# Comparing nanobody variants against a DUF3846 domain-containing protein

Target sequence: MKTVKVTTDNKVSIIDVDFSDFKSIQQAIGGSFETVHTQLMADYFKNPSVIMLVDEEGLVKGLSENALGCALYGTARHGYPIVGDLIFGIVVGEDIVGPENPEAMIERLIGTFIGLKRV

Starting nanobody: EVKLVESGGGLVQPGGSLRLSCAASGRISSFSYVGWYRQTPGKQRDLVAGIFAQSLIIYGDSVKGRFTISRDNTKNTVYLQMNSLKPEDTAVYYCAAGRYVPIYLSEGDYWGQGTQVTVSS

Here is the predicted structure of the unmutated complex.
């Protein structure tokens, strides 16, 4: 299943992830993961089911900030940054799947955020 | 405490240019977000341009291609170069800085007092 990955050095790519296999997700992120959903992301993508999957231990590991993740997360005044590499997912019922059109997702992100580089 | 002071606003004819400056009394390099917003009377502040994590830049749709945001951390200053100005760009322009500001208006930690830009023949 295809999705979009964004690295801490602002590289974006389409990757294959088996969202039914936690090992596949862990390999994509570099560790155990947690999910992040915000109204800002829902509004930006015009899809309330979009989530980010991020390293749940990223702050403890001292991973670098993910600029796109922070921009889409949007924190209260006292929130914490999104760190480490991230991938997007779509929640469907109890499952996570890849976006229907990962190419459109990348094109939207690159069109909005100057500094992303497709690889 | 960080204080932000905008300058460079004024009256300009359509098609003209202005350069706004936002001077900070504290280190703006310590913020993950710096940006410019604008507000017309009776409306919410709109995002004009922002810099996230010192690396990603976003522009509002109506200013993309015409405006350029930049920062100079050694001078603690954020700039907005405004070209091809239109009457619709008339607004009070605000500088903002914070840890994380959403692409929607209003969640910055620190705001300037604003500078008026008027585009009129």
């Amino acid at each position: 299943m295809k999705t979009v990955k964004v690295t801490t050095d602002n590289k974006v790519s389409i990757i294959d992830v088996d969202f039914s296999d936690f090992k596949s997700i862990q390999q994509a992120i570099g560790g155990s993961f947690e999910t992040v959903h915000t109204q800002l992301m829902a509004d930006y993508f015009k899809n309330p089911s979009v989530i980010m999957l991020v390293d749940e231990e990223g702050l403890v590991k001292g991973l670098s900030e993910n600029a796109l993740g922070c921009a889409l997360y949007g924190t209260a005044r006292h929130g914490y940054p999104i760190v480490g590499d991230l991938i997007f997912g779509i929640v469907v019922g109890e499952d996570i799947v890849g976006p229907e059109n990962p190419e459109a997702m990348i094109e939207r992100l690159i069109g909005t955020f100057i500094g992303l580089k497709r690889v | 405490e960080v204080k932000l002071v905008e300058s460079g606003g004024g009256l300009v004819q359509p098609g003209g240019s202005l350069r706004l400056s936002c001077a900070a009394s504290g280190r703006i390099s310590s913020f993950s977000y710096v940006g410019w917003y604008r507000q017309t009377p009776g409306k919410q502040r709109d995002l004009v341009a922002g810099i996230f994590a010192q690396s990603l830049i976003i522009y509002g749709d109506s200013v993309k291609g015409r405006f350029t945001i930049s920062r100079d951390n050694t001078k603690n200053t954020v700039y907005l170069q405004m070209n091809s100005l239109k009457p619709e760009d008339t607004a009070v322009y605000y500088c903002a800085a914070g840890r994380y500001v959403p692409i929607y208006l209003s969640e910055g930690d620190y705001w300037g007092q604003g500078t008026q830009v008027t585009v009129s023949s």

The site on this DUF3846 domain-containing protein combines nonpolar helix residues (L40, A67, A71), a loop from F113 to L116, and the polar N10 and E65. The nanobody approaches mainly through its CDR2 and CDR3 loops. Numbering is sequential along each chain and follows no antibody scheme.

However plausible, all structures and binding effects here are computed, not measured. Each mutant is built on, and compared with, the best design so far: the incumbent.

## 1. P102V

P102 in CDR3 rests against the target's L40 and G74. Basically, P102V moves predicted binding nowhere, and the incumbent stays. Valine only grazes target G74, suggesting that proline's contacts contribute little.

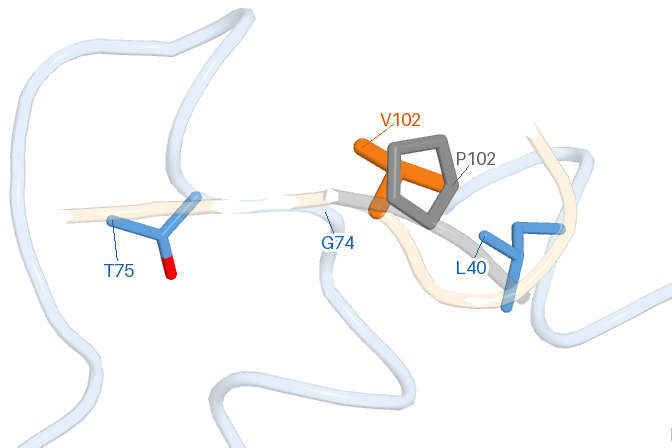
P102V beside target L40, G74 and T75, with the old side chain gray, the new one orange and target residues blue. Throughout, dashed lines are the polar contacts of just the one model drawn; the text goes by what most predictions agree on, which may be fewer bonds.

## 2. L56F+I103D

L56 in CDR2 nestles among target N10, A67, L68, F113, G115 and L116, while I103 in CDR3 touches target L40. In our computational screen, the pair is predicted to weaken binding greatly. No reliable pose emerges. Phenylalanine may crowd its pocket, or aspartate may put a charge against nonpolar surface.

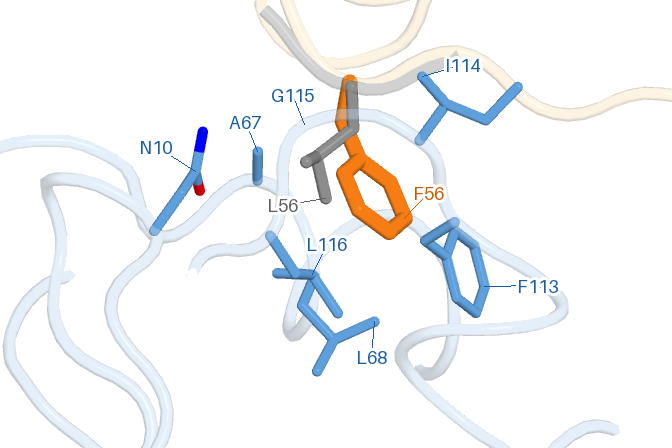
L56F laid onto the incumbent's pose, among target N10, A67, L68 and F113 to L116.

## 3. A53K+Y100H

A53 in CDR2 meets target A67, and Y100 in CDR3 lies against target T75, Y80 and P81. If these replacements go ahead, the incumbent is expected to remain the better binder. The mutant's placement is uncertain, so contacts cannot say which replacement is responsible.

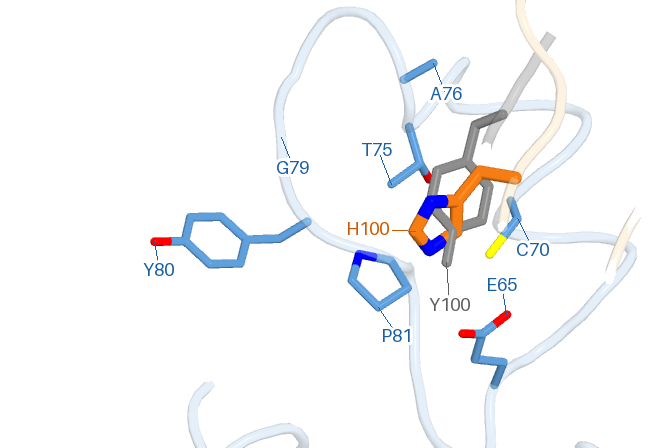
Y100H near target T75, Y80 and P81.

## 4. I57S+P102L

I57 in CDR2 forms a backbone-to-backbone hydrogen bond with target I114, and the binder's P102 touches target L40 and G74. The I57S+P102L variant probably binds about as strongly, by prediction, and is not kept. These contacts all persist, as makes sense for a bond that needs no particular side chain and packing that leucine can also supply.

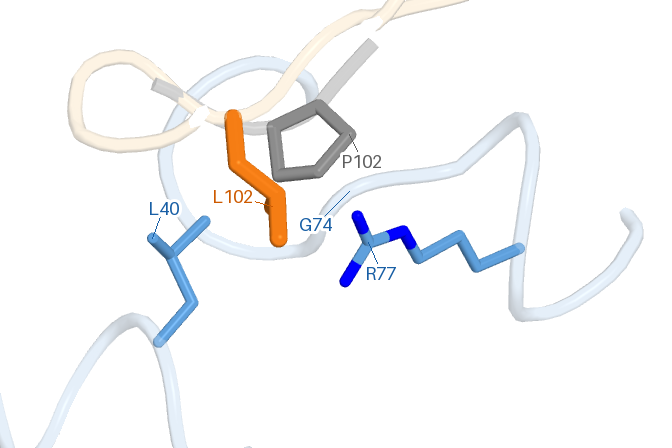
P102L beside target L40, G74 and R77.

## 5. Y100E+D109G

In CDR3, Y100 leans on target T75, Y80 and P81, while D109 has no steady partner on the target. Basically, the pair pushes predicted binding downward. The pose is unresolved. Glutamate's charge may suit this uncharged patch poorly, or glycine may loosen the loop.

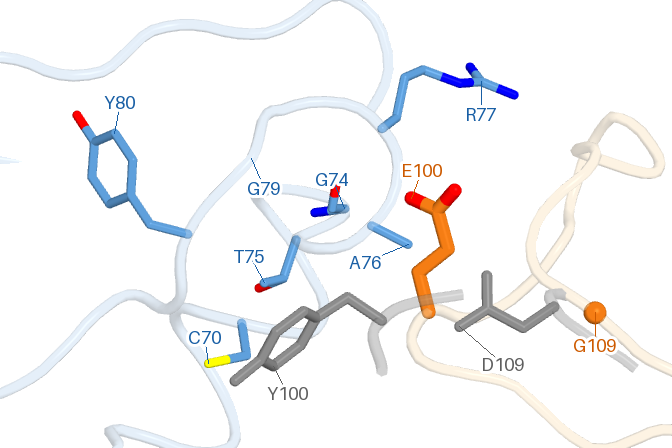
Y100E+D109G with target residues including T75, R77 and Y80.

## 6. Y100N+I103L

The binder's Y100 covers target T75, Y80 and P81, and its I103 meets target L40. Our screen predicts essentially unchanged binding, so the incumbent stays. Leucine keeps the L40 contact, while asparagine merely brushes target C70, G74, A76 and Y80. The aromatic ring seems dispensable in this design.

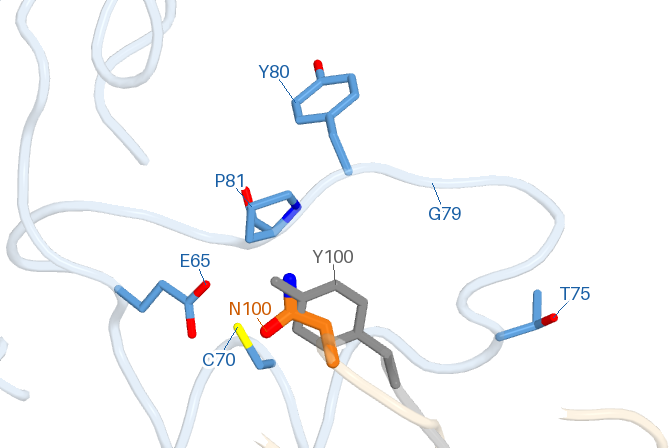
Y100N near target C70, T75, Y80 and P81.

## 7. A53R+I57R

In CDR2, A53 touches target A67 and I57 bonds to the backbone of target I114. If both become arginine, the incumbent is predicted to be matched, and it keeps its place. The backbone bond survives. R53 forms a salt bridge with target E65, but S32 in CDR1 loses its hydrogen bond to that residue, so gain and loss may cancel.

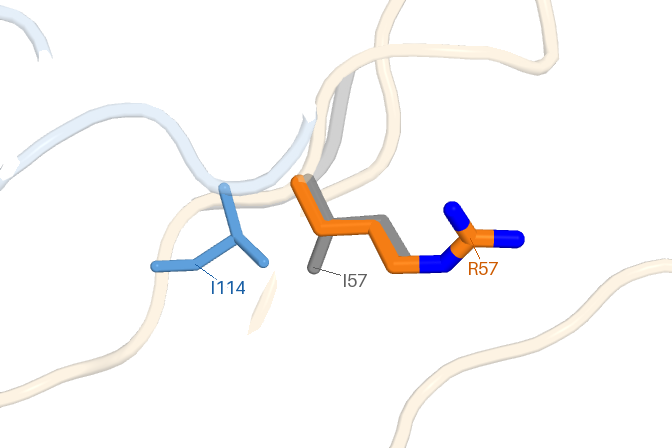
I57R beside target I114.

## 8. Y100F+I103V

These replacements again concern CDR3's contacts with target T75, Y80 and P81 (from Y100) and L40 (from I103). As modelled, the variant probably binds about as strongly, and it is set aside. F100 meets target T75, A76 and G79, and V103 retains L40. The binder's V101 gains target G74 while its S32 loses target E65, apparently an even exchange.

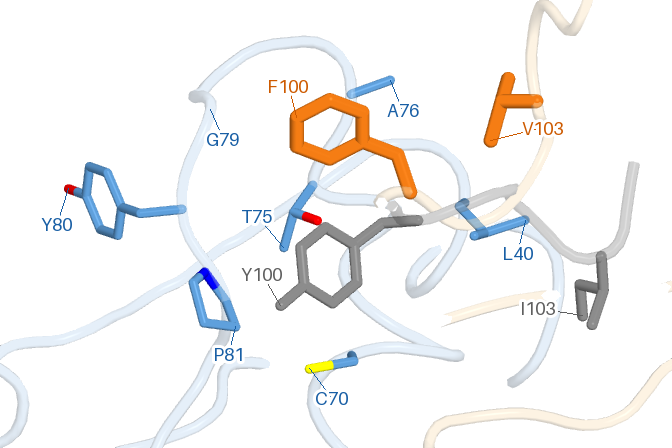
Y100F+I103V with target residues including L40, T75, A76 and G79.

## 9. F52I+P102V

F52 in CDR2 sits on target A71, and P102 in CDR3 on target L40 and G74. Basically, the pair pushes predicted binding sharply upward, and this mutant becomes the incumbent. I52 reaches target A67 and F113 as well as A71, whereas V102 only skims target G74. Since P102V alone changes little, F52I likely drives the gain, its smaller, branched side chain perhaps fitting this nonpolar patch better.

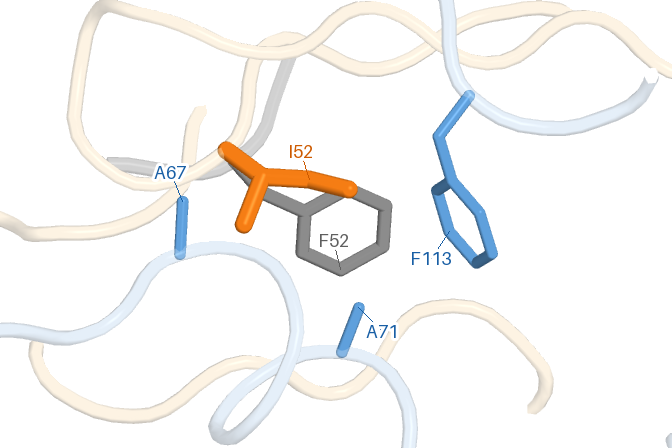
F52I among target A67, A71 and F113.

## 10. I57F

The incumbent's I57 both lies against target I114 and bonds to its backbone. In our screen, I57F is predicted to leave binding about unchanged, and it is not adopted. The bond remains, but that packing disappears, as does the contact between binder I58 and target F113. Position 57 appears to work mainly through its backbone.

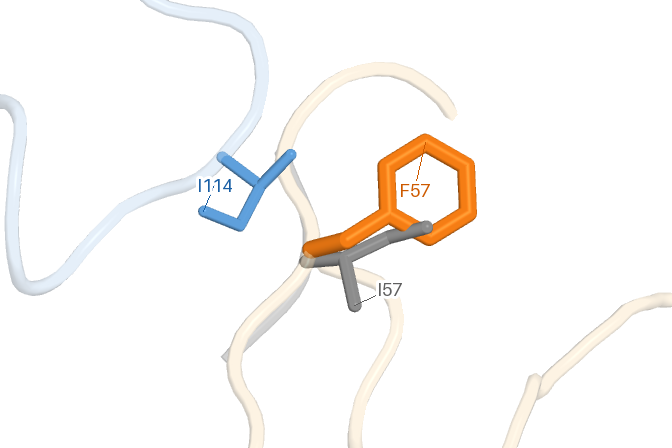
I57F beside target I114.

## 11. G98A+G108A

Neither of these CDR3 glycines touches the target steadily. If both become alanine, the incumbent is expected to be outperformed, so both replacements carry forward. The alanines make no steady contact either, leaving the gain unexplained by direct packing. Alanine restricts backbone freedom, so one or both may help hold the loop in shape.

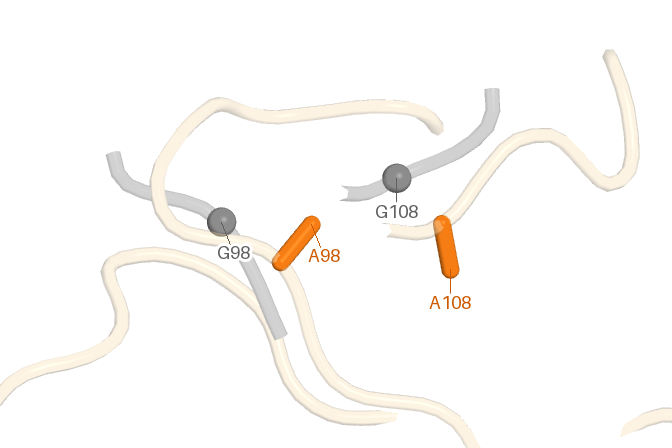
G98A+G108A, with no target residue close enough to be drawn.

## 12. S55H+V101L

S55 in CDR2 hydrogen-bonds to target N10. V101 in CDR3 now touches target C70 and A71 and shares a backbone hydrogen bond with target A76. The variant probably binds far less strongly, according to the prediction. Both hydrogen bonds vanish: H55 only brushes target N10, I114 and G115, and L101 hardly reaches target A71. Histidine may be too large for serine's role, although the two replacements cannot be separated here.

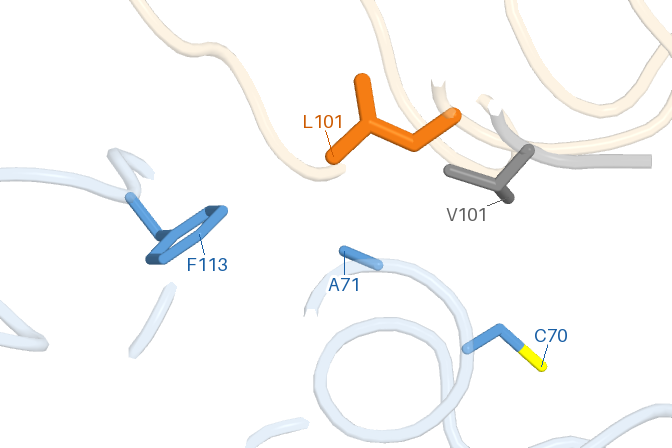
V101L near target C70, A71 and F113.

## 13. L56Y

The binder's L56 is surrounded by target N10, A67, L68, G115 and L116. Basically, L56Y sends predicted binding steeply downward. No dependable pose is found. Together with the mutant carrying L56F, this suggests a pocket too tight for an aromatic ring.

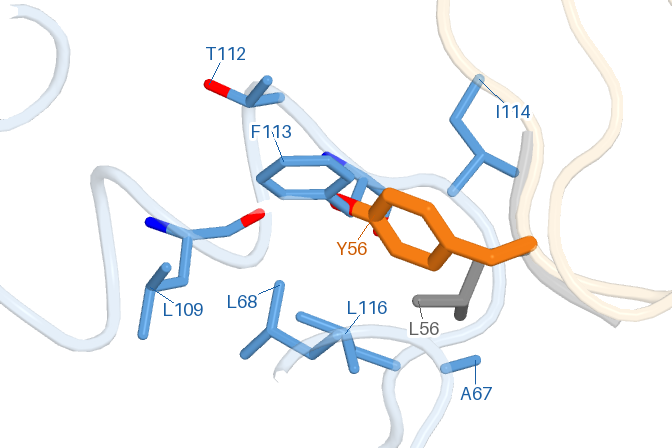
L56Y laid onto the incumbent's pose, near target A67, L68, F113 and L116.

## 14. I52W+V102M

The binder's I52 contacts target A67, A71 and F113, and its V102 now rests on target A76. Our screen predicts much weaker binding. Tryptophan keeps the same partners, but the pose shifts and methionine only grazes target Y80. Binder A53 and S55 lose target A67 and N10, while binder Q54 and Y100 pick up target N10 and E65, respectively. Tryptophan's bulk may displace CDR2, though methionine could contribute.

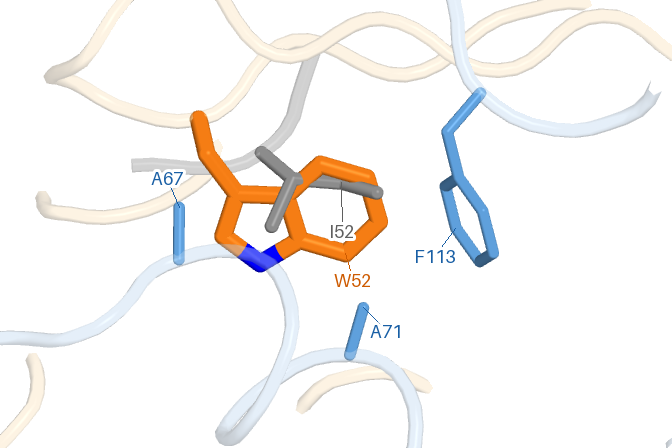
I52W among target A67, A71 and F113.

## 15. V101D

V101 in CDR3 lies against target C70 and A71 and bonds to the backbone of target A76. If V101D goes ahead, the incumbent is predicted to remain the better binder. Aspartate makes only glancing contact with target G74 and A76, probably because a charged group sits poorly on this nonpolar surface.

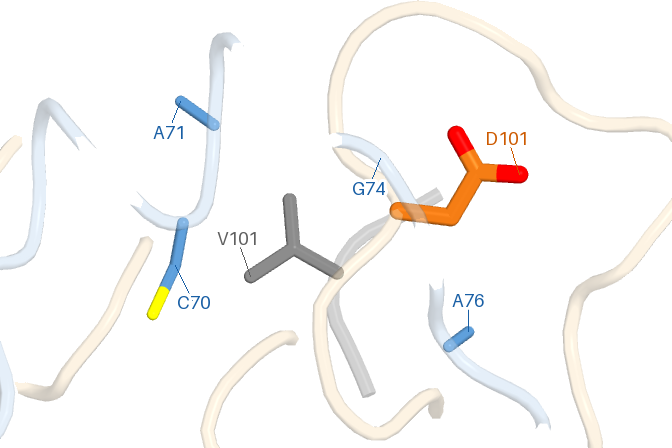
V101D near target C70, A71, G74 and A76.

## 16. V101F

The same valine, with its contacts to target C70, A71 and A76, becomes phenylalanine. By prediction, the V101F variant probably binds more strongly, and it becomes the incumbent. F101 keeps only target A71, and binder I52 and A53 lose their contacts with that helix. However, target E65 gains a salt bridge from binder R99, plus a hydrogen bond and packing from binder Y100. The ring may help indirectly by resettling CDR3.

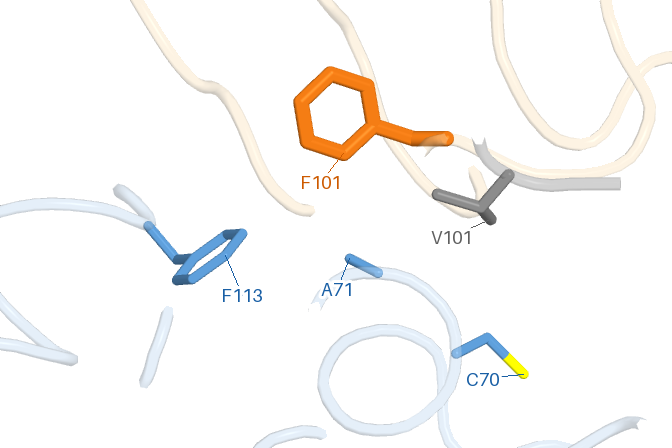
V101F near target C70, A71 and F113.

## What this target wants from a binder

The best design carries F52I+G98A+V101F+V102 (from P102V), together with G108A. It has a confidently modelled interface and is predicted to bind far better than the start.

Final sequence: EVKLVESGGGLVQPGGSLRLSCAASGRISSFSYVGWYRQTPGKQRDLVAGIIAQSLIIYGDSVKGRFTISRDNTKNTVYLQMNSLKPEDTAVYYCAAARYFVIYLSEADYWGQGTQVTVSS

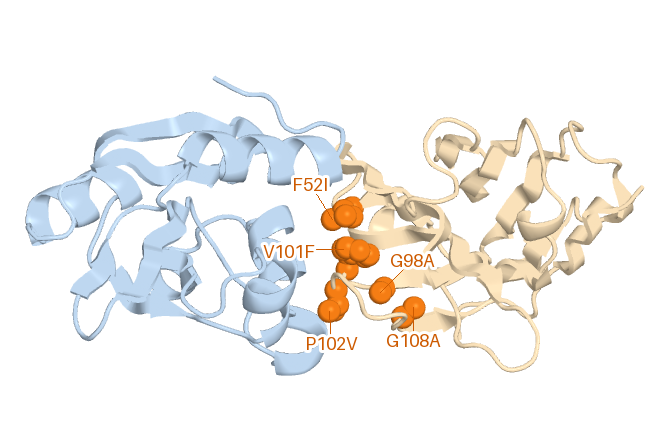
The final complex, with the target pale blue, the binder pale orange and side chains that differ from the start as orange spheres.

In CDR2, the predictions favor medium-sized aliphatic side chains: I52 against target F113, and L56 beside target N10, G115 and L116. A small polar S55 appears to suit target N10. Position 57 accepts varied side chains while its backbone pairs with target I114.

In CDR3, they favor phenylalanine at 101 against target A71, and the alanine pair at 98 and 108. In the final model, binder I103, Y104 and L105 cover the surface around target L40, Y44 and L72, while binder R99 and E107 form salt bridges with target E65 and R77. Positions 100, 102 and 103 tolerate several uncharged replacements in the starting design.

The predictions argue against aromatic rings at 56 and aspartate at 101. Less certainly, because the evidence comes from paired replacements, they also discourage bulky residues at 52 or 55 and acidic ones at 100 or 103.